# Mutations in a nanobody designed against a Microbacterium DUF2795 domain-containing protein

The starting design was a 126-residue nanobody, modelled against the helices and C-terminal loop of a DUF2795 domain-containing protein from Microbacterium. All structures and effects on binding described here were computed predictions, plausible but not measured.

Target sequence: MANDPVTRIELYYAIENAFTSPPTDAAALIAAAREHHARPEIIDVLGNLPEGEQFRRLRDVWEHFPDMPTGAVDTLKPTAEGQN

Starting nanobody, numbered sequentially along the chain: QVQLQESGGGLVQAGGSLRLSCAASERIDSLFSVGWFRQGPGKEREFAAAIAIQLDYTYYADSVKGRFTISRDNDKNTVYLQMNSLKPDDTAVYYCAAVKKLKSPRFYLEEDFDYWGQGTQVTVSS

The two are predicted to dock like this:
Amino acid sequence: MANDPVTRIELYYAIENAFTSPPTDAAALIAAAREHHARPEIIDVLGNLPEGEQFRRLRDVWEHFPDMPTGAVDTLKPTAEGQN
Amino acid sequence: QVQLQESGGGLVQAGGSLRLSCAASERIDSLFSVGWFRQGPGKEREFAAAIAIQLDYTYYADSVKGRFTISRDNDKNTVYLQMNSLKPDDTAVYYCAAVKKLKSPRFYLEEDFDYWGQGTQVTVSS
Repeated sequence: MANDPVTRIELYYAIENAFTSPPTDAAALIAAAREHHARPEIIDVLGNLPEGEQFRRLRDVWEHFPDMPTGAVDTLKPTAEGQN
Repeated sequence: QVQLQESGGGLVQAGGSLRLSCAASERIDSLFSVGWFRQGPGKEREFAAAIAIQLDYTYYADSVKGRFTISRDNDKNTVYLQMNSLKPDDTAVYYCAAVKKLKSPRFYLEEDFDYWGQGTQVTVSS
């Protein structure tokens, strides 16, 4: 459970607030994740970012994690409730 | 307040193609996602396609997968829906919609979309 792979959605939730005043950096992303109460695995992943790099857009982070799964729930099933 | 303006709708023969455009009033990089919903005659509005800009991820309803492609042009603040191999069942009003901040891991949920365009009619004749 606690060792499930970090997903892009999970990371997005943890760090999105660091991008309200870009550019930002790894230290600010870690601070945002801690304020979000992110699990230690997210802090560890963010610790792999280059310390001196600045990020203008959240999606630029994915260049450092090209294999990170999205975590999107793409089991789209139009339900009778949504259609009725 | 994000404003969305669709264009590109019209009449097309079955098997044909059409490209819809959705122009946003602010940078699309400030949006979590942009999606397309459609409402056919006598039907409920349903999800067609979305681009989760913040995740670099695209998602399609099964009914359009392989035929529709969603894309973006950041310089024009525009999201496109390329619709190929059109069928009469694709006849609908197509709505562009946007989510500013993600509210659930199912980013295609209609109730999560905060901003909506007026819609553009697509009619596919046999």

In the binder's CDR1, Asp29 formed a salt bridge with target Arg59, and Phe32 rested against target Tyr12. In CDR2, Gln54 and Leu55 met the target helices at Arg8, Ile9, Tyr12 and Trp62, while Tyr57 and Tyr59 lay along the target loop between Thr70 and Leu76. CDR3 spanned both surfaces, with Leu102 against a helix and Pro105 through Tyr108 against the loop. Each variant was made from, and compared with, the best design so far, termed the baseline.

(1) D29N/D56S/R106Y altered three binder residues: Asp29, which paired with target Arg59; Asp56, which grazed target Arg8, Arg59 and Trp62; and Arg106, which lay against target Val73. In the presence of these mutations, predicted binding appeared diminished, and they were not kept. Asn29 only brushed target Arg57, Ser56 formed a backbone hydrogen bond with target Glu81 in a shifted pose, and Tyr106 retained the Val73 contact. Loss of the salt bridge was a plausible cause, although it was not tested alone.

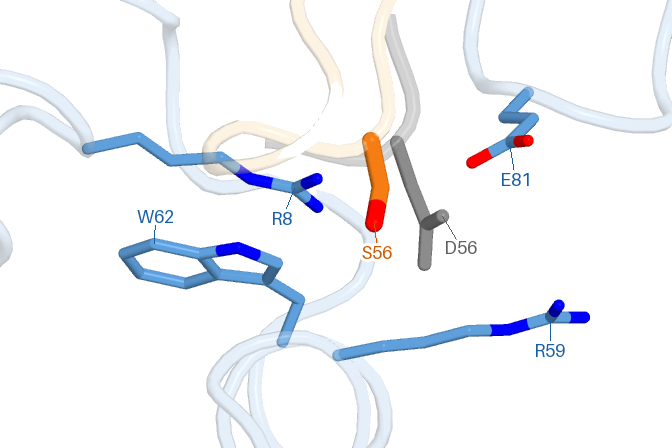
D56S near target Arg8, Arg59, Trp62 and Glu81, with the old side chain in gray, the new one in orange and target residues in blue. Each close-up shows one of several predicted models, with close polar atoms joined by dashes; the description keeps to bonds found in a majority of the models.

(2) D56W replaced binder Asp56, at the fringe of target Arg8, Arg59 and Trp62, with a large aromatic residue. Provided D56W was present, the binder's hold was predicted to loosen, so the starting design remained the baseline. Trp56 settled against target Arg59 and Trp62, but the binder moved and its Asp29 lost the salt bridge to Arg59. The added packing apparently did not repay that loss.

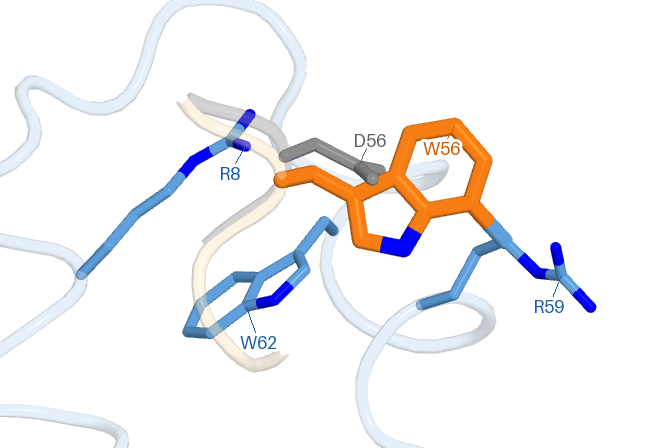
D56W beside target Arg8, Arg59 and Trp62.

(3) L102P/Y108N/L109D changed CDR3. Leu102 had contacted target Ile9, Tyr12 and Tyr13; Tyr108 had hydrogen-bonded to the target backbone at Thr75 and leaned on Leu76; Leu109 had no stable contact. The combination probably improved binding, as modelled, and became the baseline. Pro102 kept the leucine's partners, while neither Asn108 nor Asp109 steadily touched the target. The pose shifted, bringing binder Phe32 onto target Ile9, binder Leu55 onto target Tyr12, and binder Lys101 into a salt bridge with target Glu16. Proline restricts the backbone and may have helped seat the loop, but this variant alone could not assign credit.

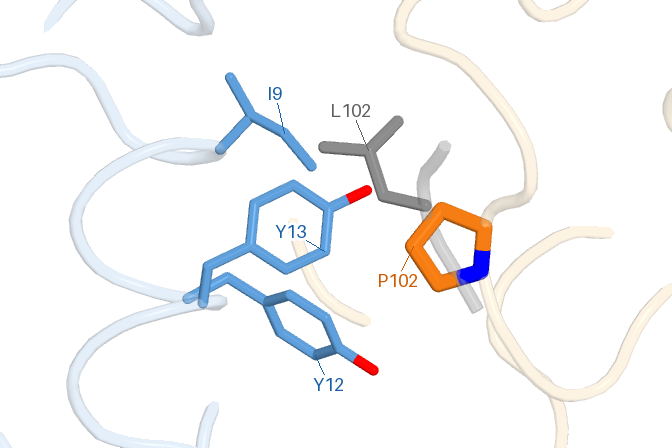
L102P with target Ile9, Tyr12 and Tyr13.

(4) F32T exchanged the CDR1 ring that lay against target Ile9 and Tyr12 for a small polar side chain. With F32T present, computed binding appeared greatly diminished, and the mutation was dropped. The binder could no longer be placed reliably. Threonine presumably lacked the reach and nonpolar surface to cover this patch of helix.

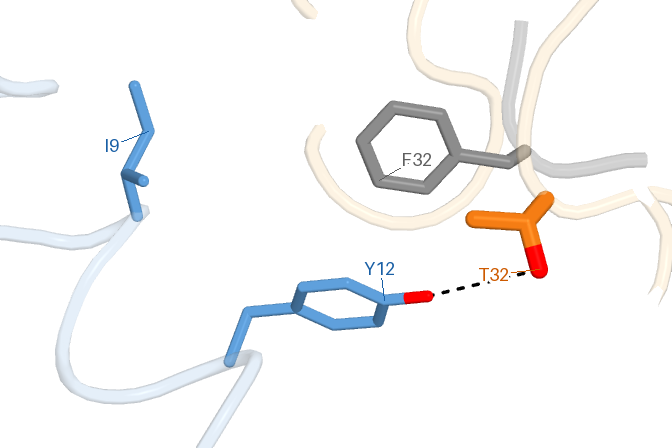
F32T with target Ile9 and Tyr12.

(5) I53F/L55A/F107V enlarged binder Ile53, which skimmed target Arg59, and shortened Leu55 and Phe107. Leu55 had nestled among target Arg8, Ile9 and Tyr12, with a backbone hydrogen bond to Arg8, and Phe107 had covered target Ala72. With these mutations in place, the hold was expected to loosen sharply, and the baseline stood. No dependable pose emerged. Lost hydrophobic packing, crowding at position 53, or both could have been responsible.

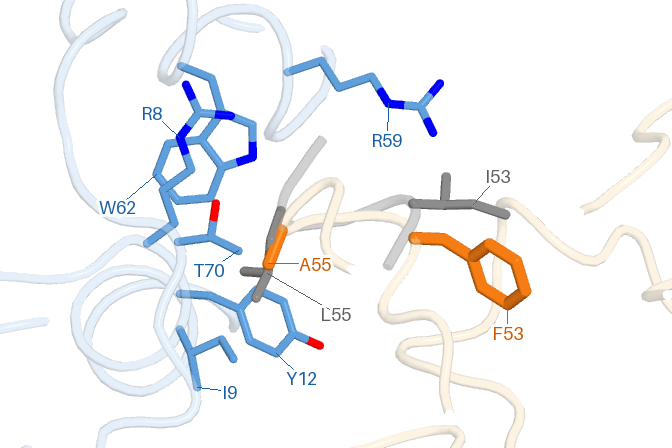
L55A and I53F with target Arg8, Ile9, Tyr12, Arg59, Trp62 and Thr70.

(6) P102L restored the original leucine where binder Pro102 met target Ile9, Tyr12 and Tyr13. The reversion probably impaired binding, according to the prediction, and proline was retained. Leu102 touched the same residues, but the pose moved, separating binder Phe32 from target Ile9 and binder Leu55 from target Tyr12. This isolated a contribution from Pro102, which seemed to act through loop shape and the seating of other residues.

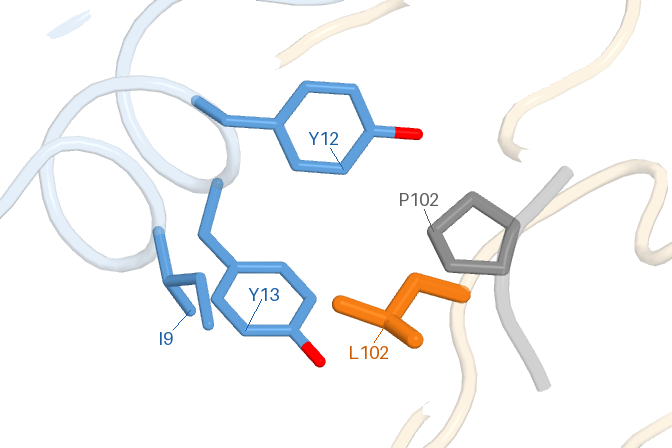
P102L with target Ile9, Tyr12 and Tyr13.

(7) L55N put a polar amide of similar size in place of the CDR2 leucine that contacted target Arg8, Ile9 and Tyr12. In its presence, modelled binding appeared much diminished, and Leu55 was kept. The variant had no well-defined position on the target. As a single mutation, it suggested that this site needed nonpolar surface against target Ile9 and the aliphatic stem of Arg8.

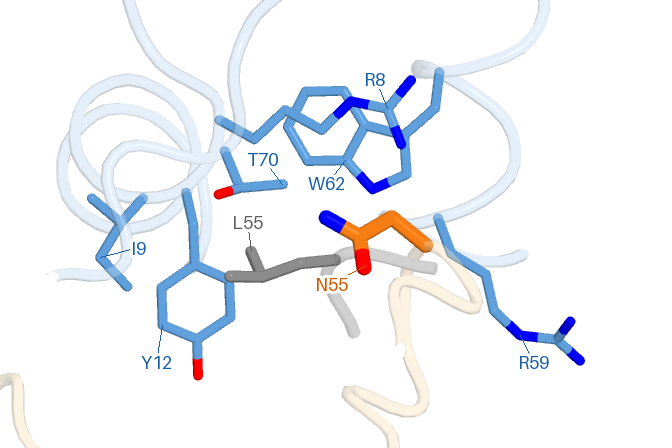
L55N, superimposed on the baseline pose, with target Arg8, Ile9, Tyr12 and neighboring residues.

(8) Y57N replaced a CDR2 tyrosine that rested on target Thr70 with a smaller polar residue. Provided Y57N was present, the hold was predicted to tighten, and this variant became the baseline. Asn57 still touched Thr70. As the pose adjusted, binder Tyr59 gained a hydrogen bond to target Thr70 and packing against Ala72, and binder Arg106 reached target Thr75, although binder Leu55 left target Tyr12. Removing the ring may have let the target loop settle closer to CDR2 and CDR3.

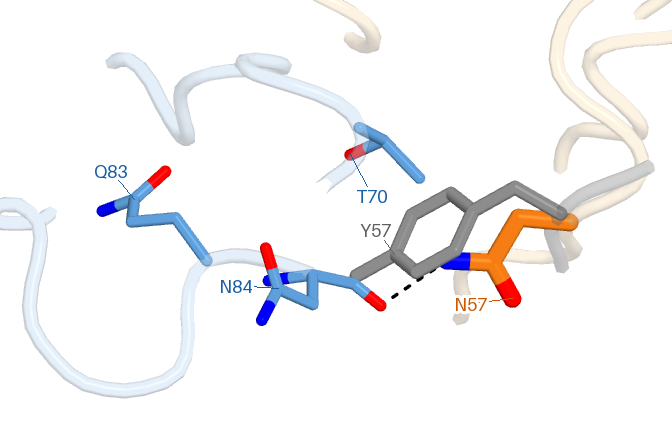
Y57N with target Thr70, Gln83 and Asn84.

(9) L55E/N57Y/P105V changed binder Leu55, which contacted target Arg8 and Ile9; Asn57, which met target Thr70; and Pro105, which lay against target Val73 and shared a backbone hydrogen bond with it. The set probably impaired binding severely, as computed, and was discarded. No reliable pose was obtained. Glutamate put a charge in a largely nonpolar contact and N57Y undid a favorable mutation, but their effects could not be separated from that of P105V.

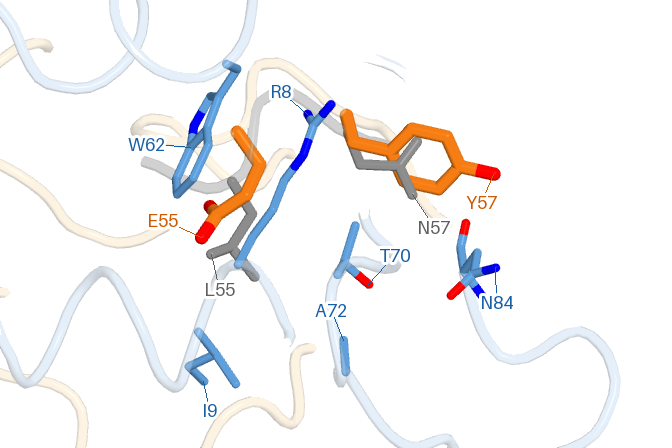
L55E and N57Y, superimposed on the baseline pose, with target Arg8, Ile9, Trp62, Thr70, Ala72 and Asn84.

(10) I53L moved the branch point of a CDR2 side chain that only skimmed target Arg59. In the presence of I53L, predicted binding appeared strongly diminished, and isoleucine stayed. Leu53 made no lasting target contact, and binder Asp109 lost its packing against target Thr75. These small changes did not explain so large an effect.

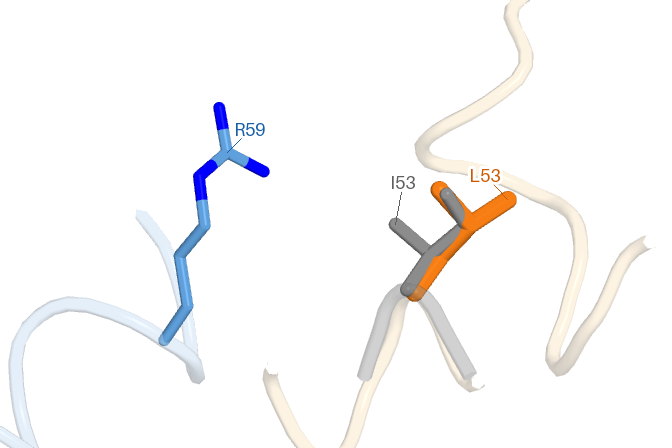
I53L with target Arg59.

(11) L55Q/P105V/F107L replaced binder Leu55, beside target Arg8 and Ile9, and both CDR3 residues that formed backbone hydrogen bonds with target Val73. Phe107 also stretched across target Ala72, Val73 and Asp74. Given these mutations, the hold was expected to loosen greatly, and none was carried forward. The arrangement of the complex was uncertain, perhaps because helix and loop contacts were disturbed together.

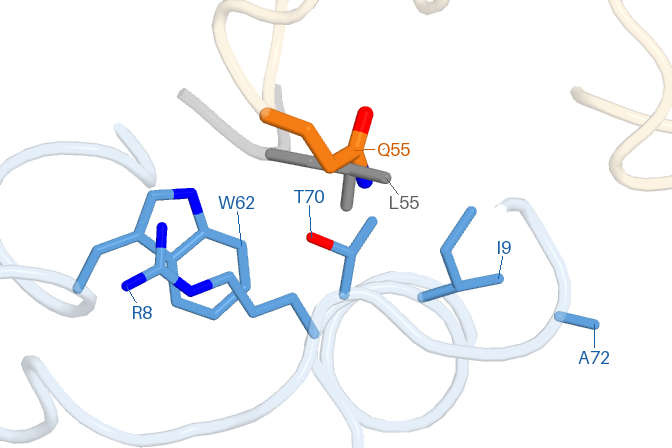
L55Q with target Arg8, Ile9, Trp62, Thr70 and Ala72.

(12) D56Y introduced a phenol ring where binder Asp56 lightly touched target Arg8, Arg59 and Trp62. It probably impaired binding markedly, by the prediction, and was rejected. Tyr56 lay against target Arg59, while binder Asp29 lost its salt bridge to that residue and binder Asn108 lost its hydrogen bond to the target backbone at Thr75. As with D56W, a ring here seemed to compete with Asp29 for the arginine, besides removing a negative charge near it.

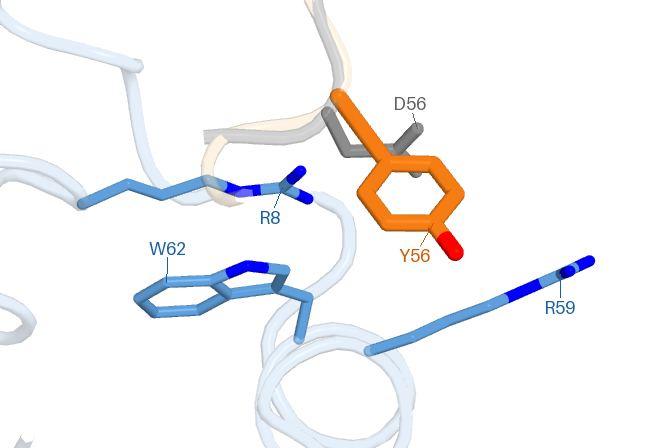
D56Y with target Arg8, Arg59 and Trp62.

(13) Q54Y/P102S/F107K altered binder Gln54, which touched target Tyr12 and hydrogen-bonded through its backbone to Trp62; Pro102, which met target Tyr12 and Tyr13; and Phe107, which covered target Ala72 through Asp74. In their presence, computed binding appeared far weaker, leaving the baseline unchanged. No trustworthy placement was found. A more flexible serine and a charged lysine may both have suited these packing sites poorly, while the role of Tyr54 remained unresolved.

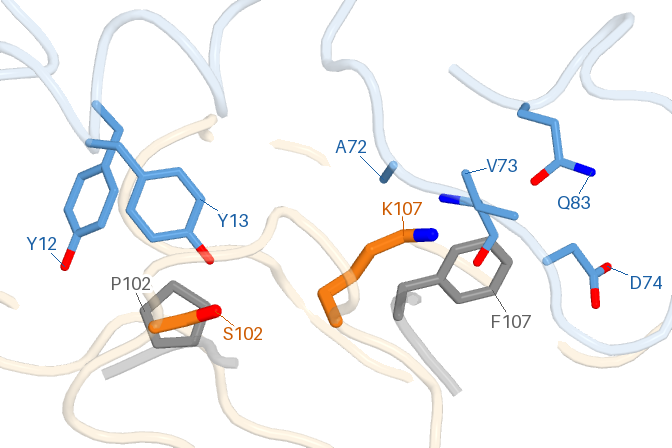
F107K and P102S, superimposed on the baseline pose, with target Tyr12, Tyr13, Ala72, Val73, Asp74 and Gln83.

(14) L55Q/Y59T/P105I replaced binder Leu55, against target Arg8 and Ile9; Tyr59, which hydrogen-bonded to target Thr70 and contacted Ala72 and Asn84; and Pro105, against target Val73. Provided all three were present, the hold was predicted to loosen substantially, and the variant was set aside. Its contacts could not be assigned with confidence. Polarity at position 55 was again a possible cause, as were threonine's shorter reach and the loss of proline's rigidity.

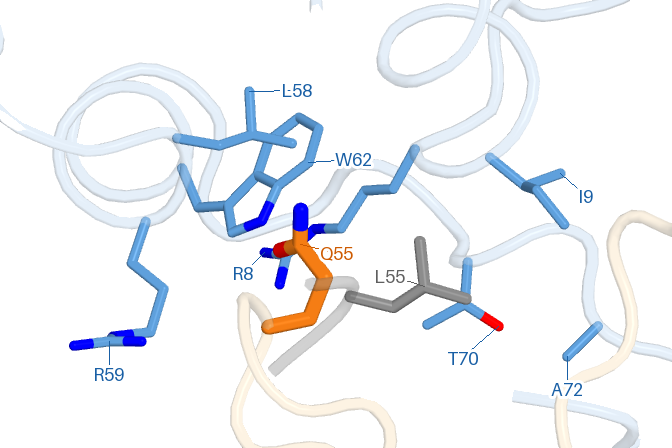
L55Q, superimposed on the baseline pose, with target Arg8, Ile9, Trp62 and surrounding residues.

(15) D29L/S104D/D109L redistributed the binder's negative charge. Asp29 had formed salt bridges with target Arg57 and Arg59, Ser104 had brushed target Ile9 and Tyr13, and Asp109 had leaned on target Thr75. The combination probably impaired binding heavily, as modelled, and was not adopted. The pose was left undetermined. Leucine could not maintain the salt bridges, which offered a likely but unisolated explanation.

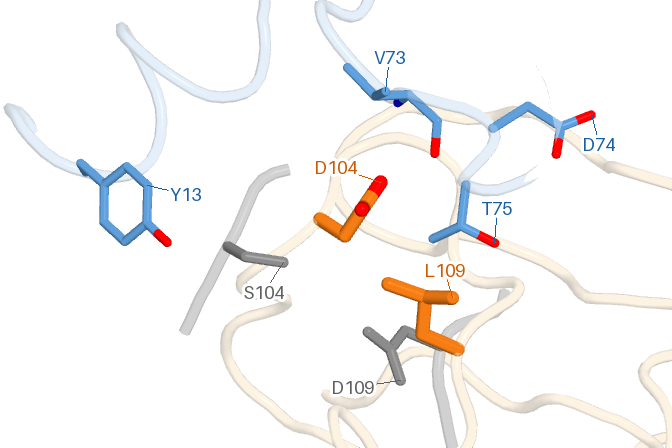
D109L and S104D, superimposed on the baseline pose, with target Tyr13, Val73, Asp74 and Thr75.

(16) N108Q added a methylene to binder Asn108, which by this stage hydrogen-bonded to target Asp74 and to the side chain and backbone of Thr75. With N108Q present, predicted binding appeared greatly diminished, and asparagine was retained. Gln108 lost those bonds and merely grazed target Val73, while binder Pro105 and Arg106 lost packing against the target loop. The longer side chain probably carried its amide out of register with its partners.

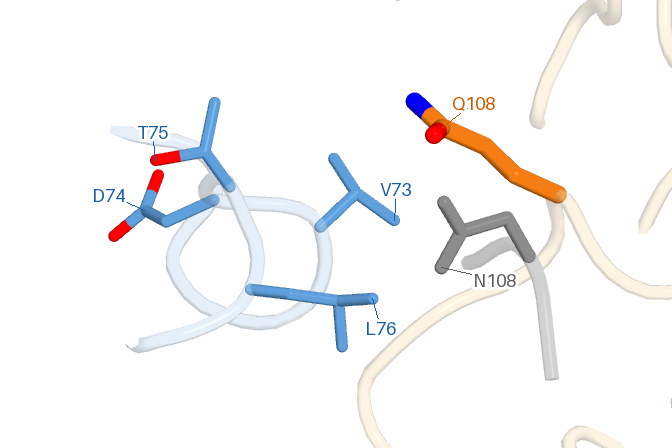
N108Q with target Val73, Asp74, Thr75 and Leu76.

(17) L55V/Y59L/K101R changed binder Leu55, against target Arg8 and Ile9; Tyr59, which engaged target Thr70, Ala72 and Asn84; and Lys101, paired with target Glu16. With these in place, the hold was expected to loosen considerably, and the baseline was kept. No clear binding mode emerged. Although hydrophobicity and charge were broadly preserved, valine's shorter reach, the missing tyrosine hydroxyl or arginine's different geometry could each have spoiled the fit.

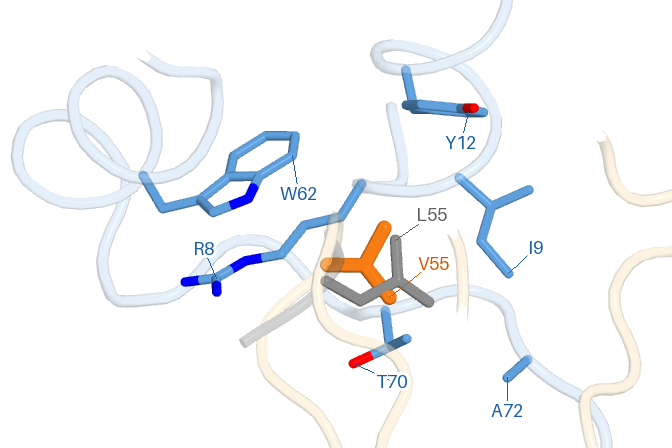
L55V with target Arg8, Ile9, Tyr12, Trp62, Thr70 and Ala72.

The best design overall was variant 8, carrying Y57N/L102P/Y108N/L109D. It was predicted to bind far better than the starting design, and its interface was modelled with moderate confidence.

Final sequence: QVQLQESGGGLVQAGGSLRLSCAASERIDSLFSVGWFRQGPGKEREFAAAIAIQLDNTYYADSVKGRFTISRDNDKNTVYLQMNSLKPDDTAVYYCAAVKKPKSPRFNDEEDFDYWGQGTQVTVSS

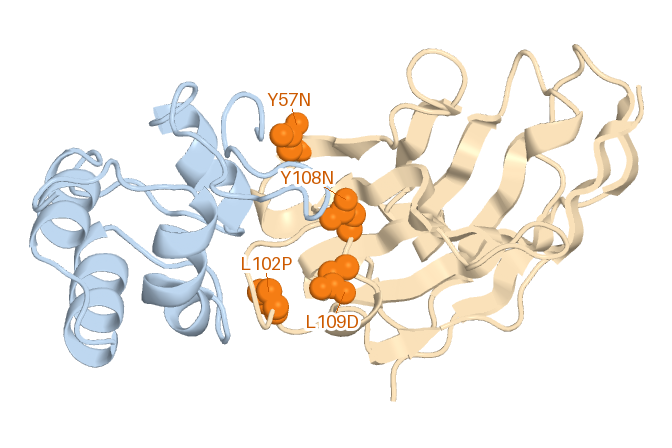
The final complex, with the target in pale blue, the binder in pale orange and side chains that differ from the start as orange spheres.

Overall, the predictions favored a binder that covered the target's helical patch at Arg8, Ile9, Tyr12 and Tyr13 with closely fitting nonpolar residues: an aromatic Phe32, a leucine at 55 and a rigid Pro102, each supported by a single mutation. Along the target loop from Thr70 to Thr75, they favored asparagine over tyrosine at binder position 57 and the short, hydrogen-bonding amide of Asn108. Binder Tyr59, Pro105 and Phe107 also lined this loop, and Gln54 met the helices. Complementary charges flanked the site, with binder Asp29 facing target Arg57 and Arg59 and binder Lys101 facing target Glu16. These last six binder residues were mutated only in combinations, so their individual importance was less certain.

The predictions disfavored small or polar replacements at binder positions 32 and 55, aromatic rings at 56, a longer amide at 108, and even leucine for Ile53. They favored preserving the Asp29 salt bridges and the seating of the loops over adding bulk to gain contact.